The target is an RdRp catalytic domain-containing protein from Panagrolaimus, possibly a single domain of it.

Target sequence: MLEEEESIISGDLFFFQKNLPLSGDVYERDNPNTQRNVETEYYHVGIFFDDTTIIHVIRGKGVIIQPFWEAVSITKPSKIEICRVKNCSSEQRHEAVKFAYSEIGVAYNDIMSSNFINSNNQKAYSCTQIICEAYARSNIFFEQEPMNFKNKNGEFYGFFVKQFAALKMPIPQGQLGTYPAQFRKSKNIFVIKCFERKNEADENDQKIIGKENYKNVAVGESVETNSNLMPSSRL

Starting binder: MTEEDRRELEQFERDLRRIFRRLLANPGDPETLREAYEEVNRMAKRLPPDVLLEAIFNAVIIVEEIYEAAAQ

The predicted pose of the binder on its target:
């Protein structure tokens, strides 16, 4: 953990992570009992706009700007790494954020196409694509890699199996592109801050209720709103 | 984060737990809801910006945990 922290600024990248269940499938609805899962998996990314808002891409909604608390409430991440793009002037950062803002309302790229056209012939982005394109406007380029839609056991995530079956096309496994775990490994970004779930804070609250673990299944590797636009808070 | 920031974050979390428990004890009461909203807003305005973002992250988790515990 860094001892000296930098302030979060517009253009910083918020990488959302979830604890993996013991099965290794982040879409699994069963909660591991009391065992702590120390391994996380990246499933989503957004770009910080200002104040307390981010721009990101949500399946079913496309490119949106929303309060940070809504993004956290929807996906319930266990950890967020906040990263900054290296060798980026304030002007380049501003240009990237301005581009992302100008793309609000663009559709979700459900086929993960490299030409930014979705299954409905609409201009479209994935969560990583909007950010990579935003920074490309500032002459900052992130590498593409073969896309990986498989969990750590080599099995396709159920979300993508269902999504591409409905589209009647194969999962584009191995095609060049971007995805959150791949983008996070870029040498052109560095971590400035990390938000992480704390365990010991709710000890007294749990003595009221006998239930051990709540169902912890949430949104998959990328934030997707299958036929539902945005899961409401479970409040 | 500085030690002062950590103390501010911890105080925010303690106050939030108290506020949300009061909301659960008075379900559907519009006065209780209004008071909670106003108090949380005052608390949030006192935080430095980066501390506020972390407080927001923690608040969503805290509220979910308390709600789940109470709903059992």
């Amino acid at each position: 953990m860094l001892e000296e922290e930098e302030s979060i600024i517009s253009g910083d990248l918020f990488f959302f992570q979830k604890n993996l269940p013991l099965s290794g499938d982040v879409y699994e609805r069963d909660n591991p009992n009391t065992q702590r899962n120390v391994e996380t998996e990246y499933y989503h990314v957004g770009i910080f706009f200002d104040d307390t808002t981010i721009i990101h891409v949500i399946r079913g909604k496309g490119v949106i700007i929303q309060p940070f608390w809504e993004a956290v409430s929807i996906t319930k991440p266990s950890k967020i790494e906040i990263c900054r793009v290296k060798n980026c002037s304030s002007e380049q950062r501003h240009e990237a954020v301005k581009f992302a803002y100008s793309e609000i309302g663009v559709a979700y790229n459900d086929i993960m196409s490299s030409n930014f056209i979705n299954s409905n012939n609409q201009k479209a982005y994935s969560c990583t694509q909007i950010i990579c394109e935003a920074y490309a406007r500032s002459n900052i380029f992130f590498e593409q890699e073969p896309m990986n839609f498989k969990n750590k056991n080599g099995e396709f995530y159920g979300f993508f199996v269902k999504q591409f079956a409905a589209l009647k096309m194969p999962i584009p496994q191995g095609q060049l592109g971007t995805y959150p775990a791949q983008f996070r490994k870029s040498k052109n970004i560095f971590v400035i801050k990390c938000f992480e779930r704390k365990n010991e804070a709710d000890e007294n609250d749990q003595k009221i209720i006998g239930k051990e673990n709540y169902k912890n299944v949430a949104v998959g590797e990328s934030v997707e709103t299958n036929s539902n636009l945005m899961p409401s808070s479970r409040l | 984060m500085t030690e002062e920031d950590r103390r501010e974050l911890e105080q925010f979390e303690r106050d939030l737990r108290r506020i949300f428990r009061r909301l659960l004890a008075n379900p559907g009461d519009p006065e209780t809801l209004r008071e909670a909203y106003e108090e949380v807003n005052r608390m949030a305005k006192r935080l430095p910006p980066d501390v506020l973002l972390e407080a927001i992250f923690n608040a969503v988790i805290i509220v979910e945990e308390i709600y789940e515990a109470a709903a059992q």

Every structure here is a prediction, and every verdict on binding is inferred from those structures rather than measured.

Q: The binder's A71 has no stable target contact, and its Q72 only grazes target I209. What does A71N+Q72L do?

A: The modelled interface holds about level. Neither new residue engages the target, so this end of the chain probably contributes little. The starting binder remains the parent sequence.

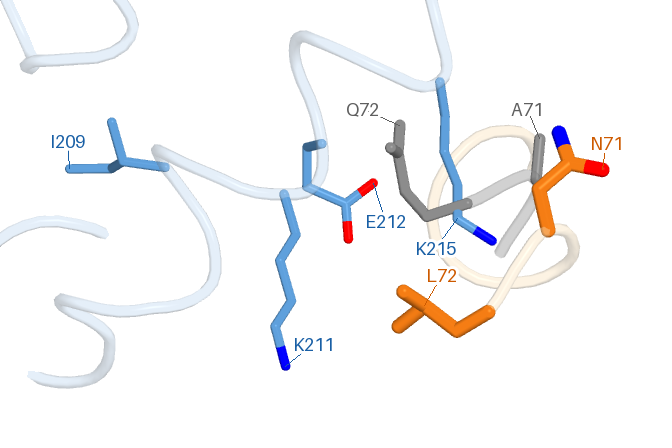
A71N+Q72L near target I209 and E212, with old side chains gray, new ones orange and target residues blue. In every panel, a dashed line is a polar contact in that particular model; the text follows the consensus of the predictions, so the two can differ.

Q: Binder V60 rests on target W69, V72 and S73, while binder E68 has no lasting partner. How does V60I+E68M fare?

A: The modelled interface deteriorates. I60 keeps only V72, M68 finds nothing, and the binder shifts, pulling its E64 off target K76. Isoleucine may be too large here, though the changes are untested separately.

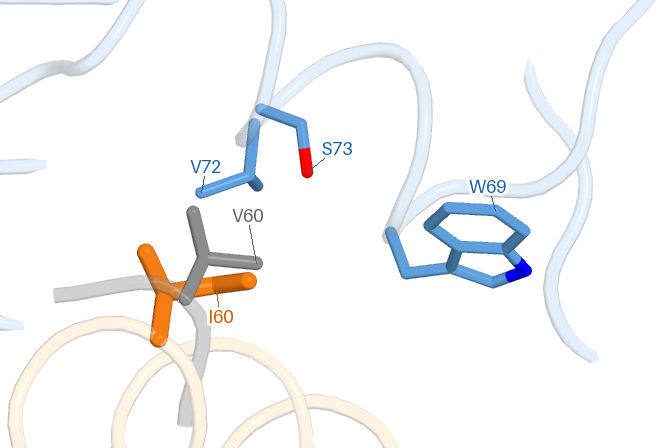
V60I beside target W69, V72 and S73.

Q: What about E64D+E68A, with binder E64 lying against target K76 and binder E68 free?

A: The modelled interface improves, giving a new parent sequence. D64 forms a salt bridge with K76, while A68 makes no stable contact. The binder resettles, bringing its F20, Y37 and V40 onto target W69, P67 and T52 respectively. The shorter acid may position its charge better, but either change could be responsible.

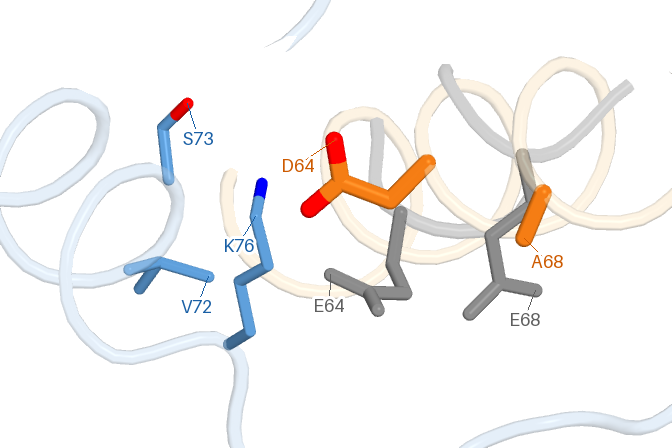
E64D+E68A with target V72, S73 and K76.

Q: Binder Y37 touches target P67 and W69, and binder F57 sits among target F68, V72, I80, F195 and E196. What follows from Y37H+F57P?

A: The modelled interface deteriorates sharply, leaving no reliable placement for the binder. Proline removes a ring from a hydrophobic pocket and tends to break helices, making it the likelier cause.

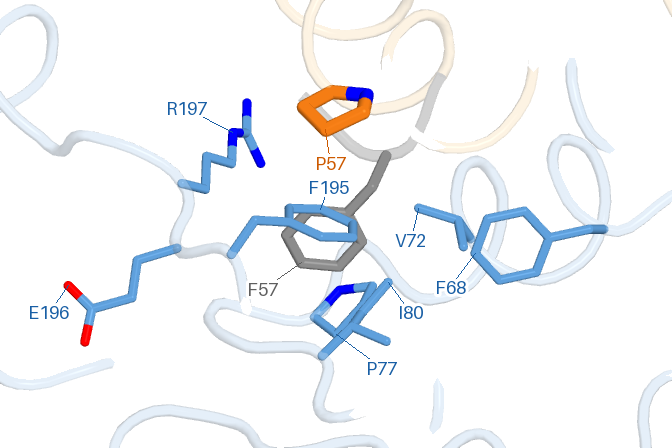
F57P among target F68, V72, I80 and F195.

Q: And Y37L+A71Q, which changes that same binder tyrosine along with the unengaged A71?

A: Here the modelled interface deteriorates. Neither new residue holds the target, and the binder slides, taking its F20 off target W69. Leucine probably lacks the reach of the tyrosine ring.

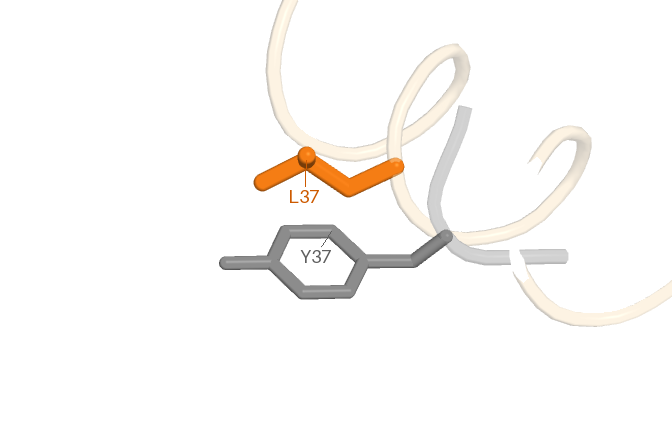
Y37L, with no target residue close enough to draw.

Q: Binder A25 has no regular partner, and binder F57 occupies the pocket around target F68. What does A25L+F57L bring?

A: A large deterioration of the modelled interface. L25 merely brushes target E212, and L57 keeps F195 and E196 but loses F68, V72 and I80. Leucine is hydrophobic, yet apparently too small for the pocket.

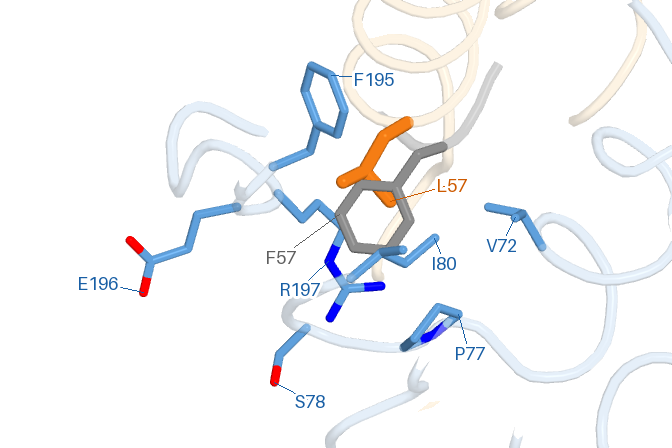
F57L near target V72, I80, F195 and E196.

Q: Binder L52 leans on target T52. What happens with L52F+F57A, which also changes the binder's pocket phenylalanine?

A: The modelled interface deteriorates badly, and no dependable pose emerges. Alanine would leave the pocket mostly empty, and a ring at 52 evidently does not compensate.

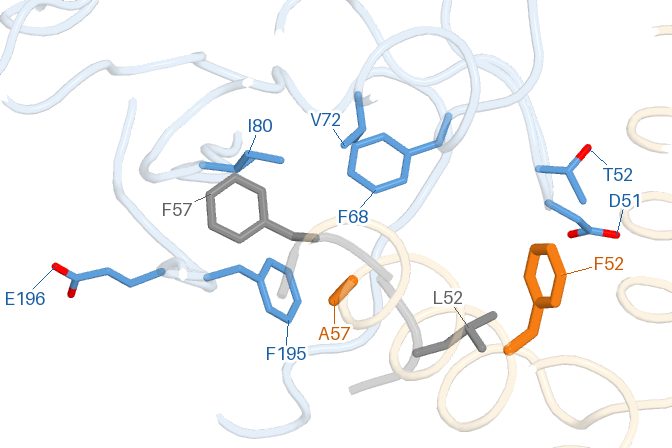
L52F+F57A with target D51, T52, F68 and F195.

Q: Binder L53 nestles among target I8, F14, F48, T52, F68 and F195, whereas binder L24 has no settled contact. How does L24I+L53Q turn out?

A: The modelled interface deteriorates severely, and the binder cannot be placed with confidence. Burying a polar amide in that greasy hollow is the probable cost, although L24I may contribute.

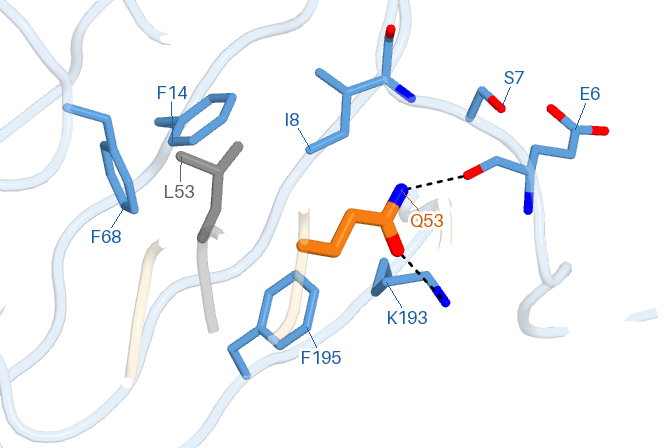
L53Q among target I8, F14, F68 and F195.

Q: Binder I61 lies on target V72, P77 and R197, and binder Y67 hydrogen-bonds to target E212. What comes of I61S+Y67F?

A: The modelled interface deteriorates greatly. Both positions lose their contacts and the binder moves. Serine offers little packing surface and phenylalanine lacks the hydroxyl, so either loss could matter.

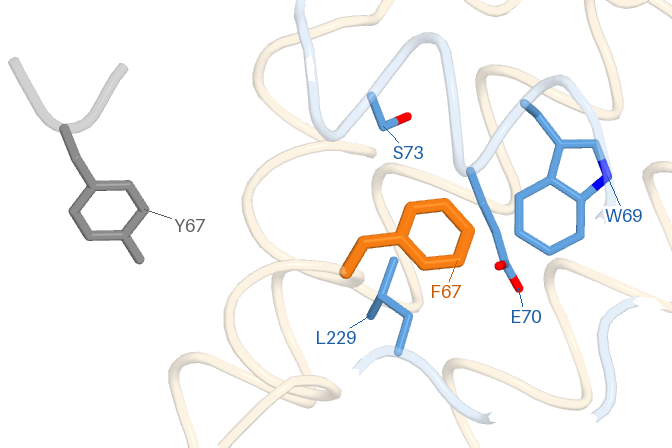
Y67F with target W69, E70, S73 and L229.

Q: Binder F20 and V60 both touch target W69, and V60 also meets V72 and S73. What is the effect of F20M+V60Y?

A: The modelled interface deteriorates heavily, in a different pose. M20 is unengaged, while Y60 hydrogen-bonds to the backbone of target V72 and lies against K76 and R197. The ring probably cannot fit where valine did.

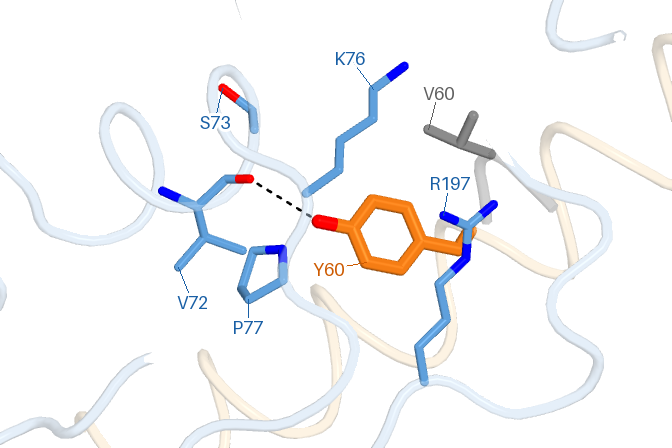
V60Y near target V72, K76 and R197.

Q: Consider Y37F+V60H, at two binder residues that both contact target W69. What happens?

A: The modelled interface deteriorates drastically, with no trustworthy pose. A bulky, polar histidine seems ill suited to valine's snug site, though the missing hydroxyl at 37 may share the blame.

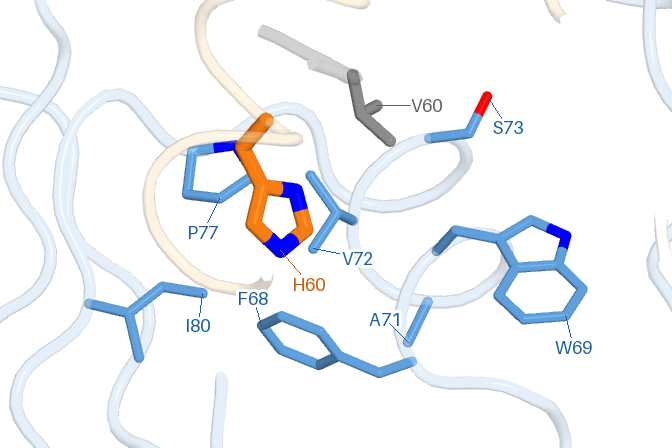
V60H with target F68, W69, V72 and S73.

Q: Neither L23 nor A59 of the binder has a lasting target contact. What does L23I+A59G do?

A: The modelled interface deteriorates steeply, and no convincing placement remains. Contacts do not explain this. Glycine may loosen the binder's third helix, or isoleucine may disturb its core.

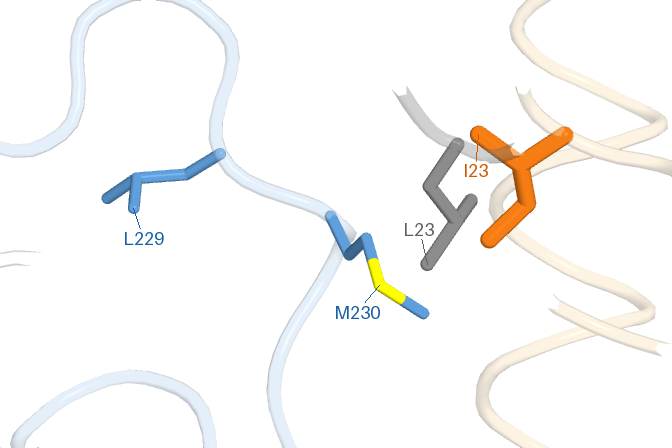
L23I with target L229 and M230.

Q: Binder L52 rests on target T52, and binder E65 forms a salt bridge with target R197. How does L52R+E65R compare?

A: The modelled interface improves, and this becomes the parent sequence. R52 keeps T52 and pairs with target D51. R65 sits near the like-charged R197, but forms salt bridges with target D202, D205 and E221 and lies on V217. As the binder shifts, its R17 and R21 release D205, its F20 moves to I208, and its Y37 hydrogen-bonds to S73. Both arginines meet acidic surface, which plausibly explains their joint gain.

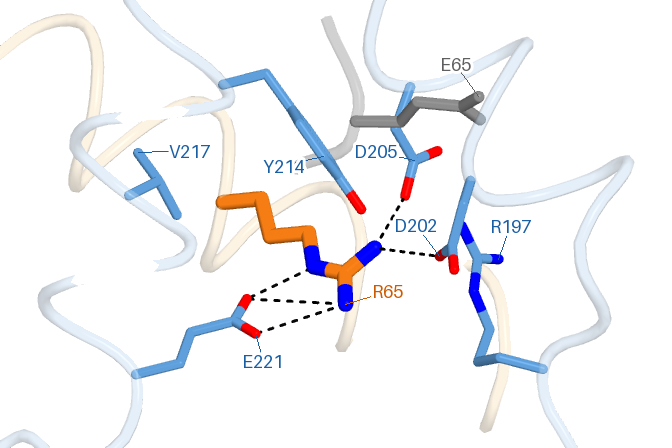
E65R among target R197, D202, D205, V217 and E221.

Q: Binder V40 now lacks a stable contact, while binder F57 fills its pocket and also reaches target S78 and R197. What of V40N+F57Y?

A: The modelled interface deteriorates. N40 hydrogen-bonds to target D51 and T52, and Y57 stays in the pocket, bonding to the backbone of P77 and S78. However, the binder shifts and its Y37 leaves S73. The new bonds may not repay the cost of burying polar groups.

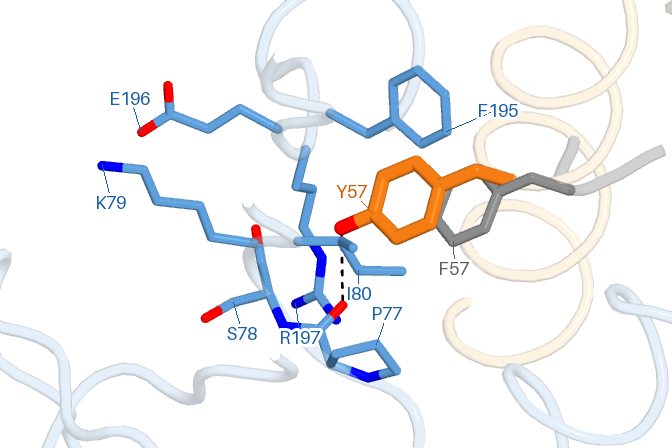
F57Y with target P77, S78, I80 and F195.

Q: Binder E38 has no fixed partner, and binder A69 touches target I209 and N213. What results from E38D+A69S?

A: The modelled interface is essentially unchanged, and the parent sequence stays. D38 remains free, while S69 lies against target N216 and V217 instead. This edge seems to tolerate either small residue.

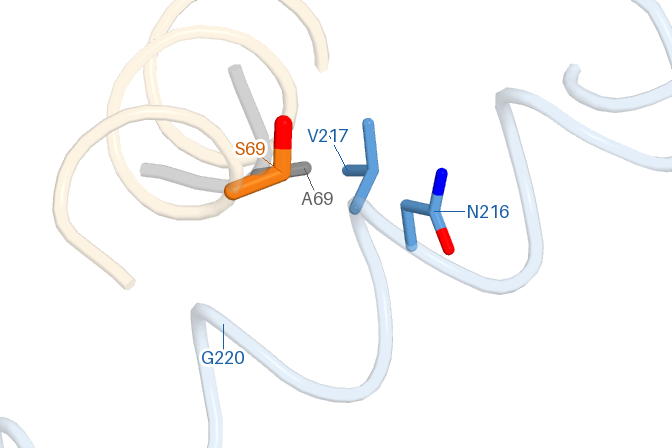
A69S near target N216, V217 and G220.

Q: Binder Y37 lies on target W69 and hydrogen-bonds to S73, while binder K45 pairs with target D51 and touches T52. What does Y37F+K45I do?

A: With this step the modelled interface deteriorates. F37 retains only W69, I45 scarcely reaches T52, and the shifted binder's R65 loses target D202. Removing a hydrogen bond and a salt bridge together is the likely reason.

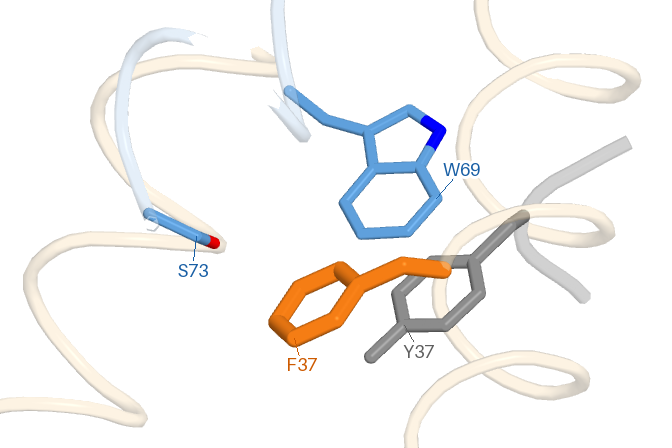
Y37F beside target W69 and S73.

Q: Binder F57 sits in the pocket by target F68, and binder I62 covers target D205 and I208. How does F57M+I62N fare?

A: The modelled interface deteriorates by a wide margin. M57 keeps the pocket's hydrophobic residues but loses S78, E196 and R197, while N62 only skims D205. Flexible methionine probably replaces a flat ring poorly, and asparagine gives up the packing on I208.

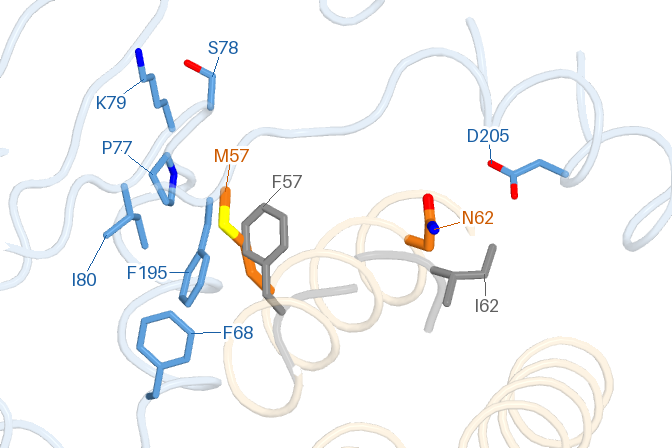
F57M+I62N with target F68, I80, F195 and D205.

The best design is the starting binder with L52R+E64D+E65R+E68A, and its confidently modelled interface is greatly improved over the start.

Final binder: MTEEDRRELEQFERDLRRIFRRLLANPGDPETLREAYEEVNRMAKRLPPDVRLEAIFNAVIIVDRIYAAAAQ

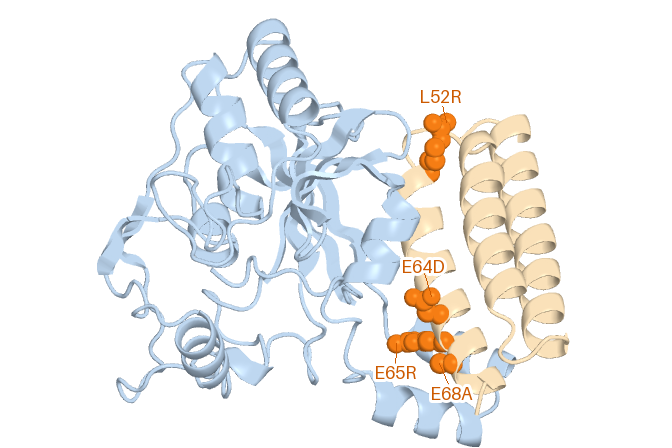
The final complex, with the target pale blue, the binder pale orange and side chains that differ from the start as orange spheres.

The predictions favor a hydrophobic face on the binder's third helix. That means leucine at 53 against target I8, F14 and F48, phenylalanine at 57 among target F68, V72, I80 and F195, and a compact valine at 60 against target W69, with isoleucines at 61 and 62 alongside. Around this face they favor complementary polar groups: binder K45 and R52 for target D51, binder D64 for target K76, binder R65 for target D202, D205 and E221, and binder Y37 for target W69 and S73.

They disfavor replacing F57, enlarging V60, putting polar residues at 53, 61 or 62, and introducing proline or glycine into that helix. Because every step combines changes, each single-position preference remains an inference.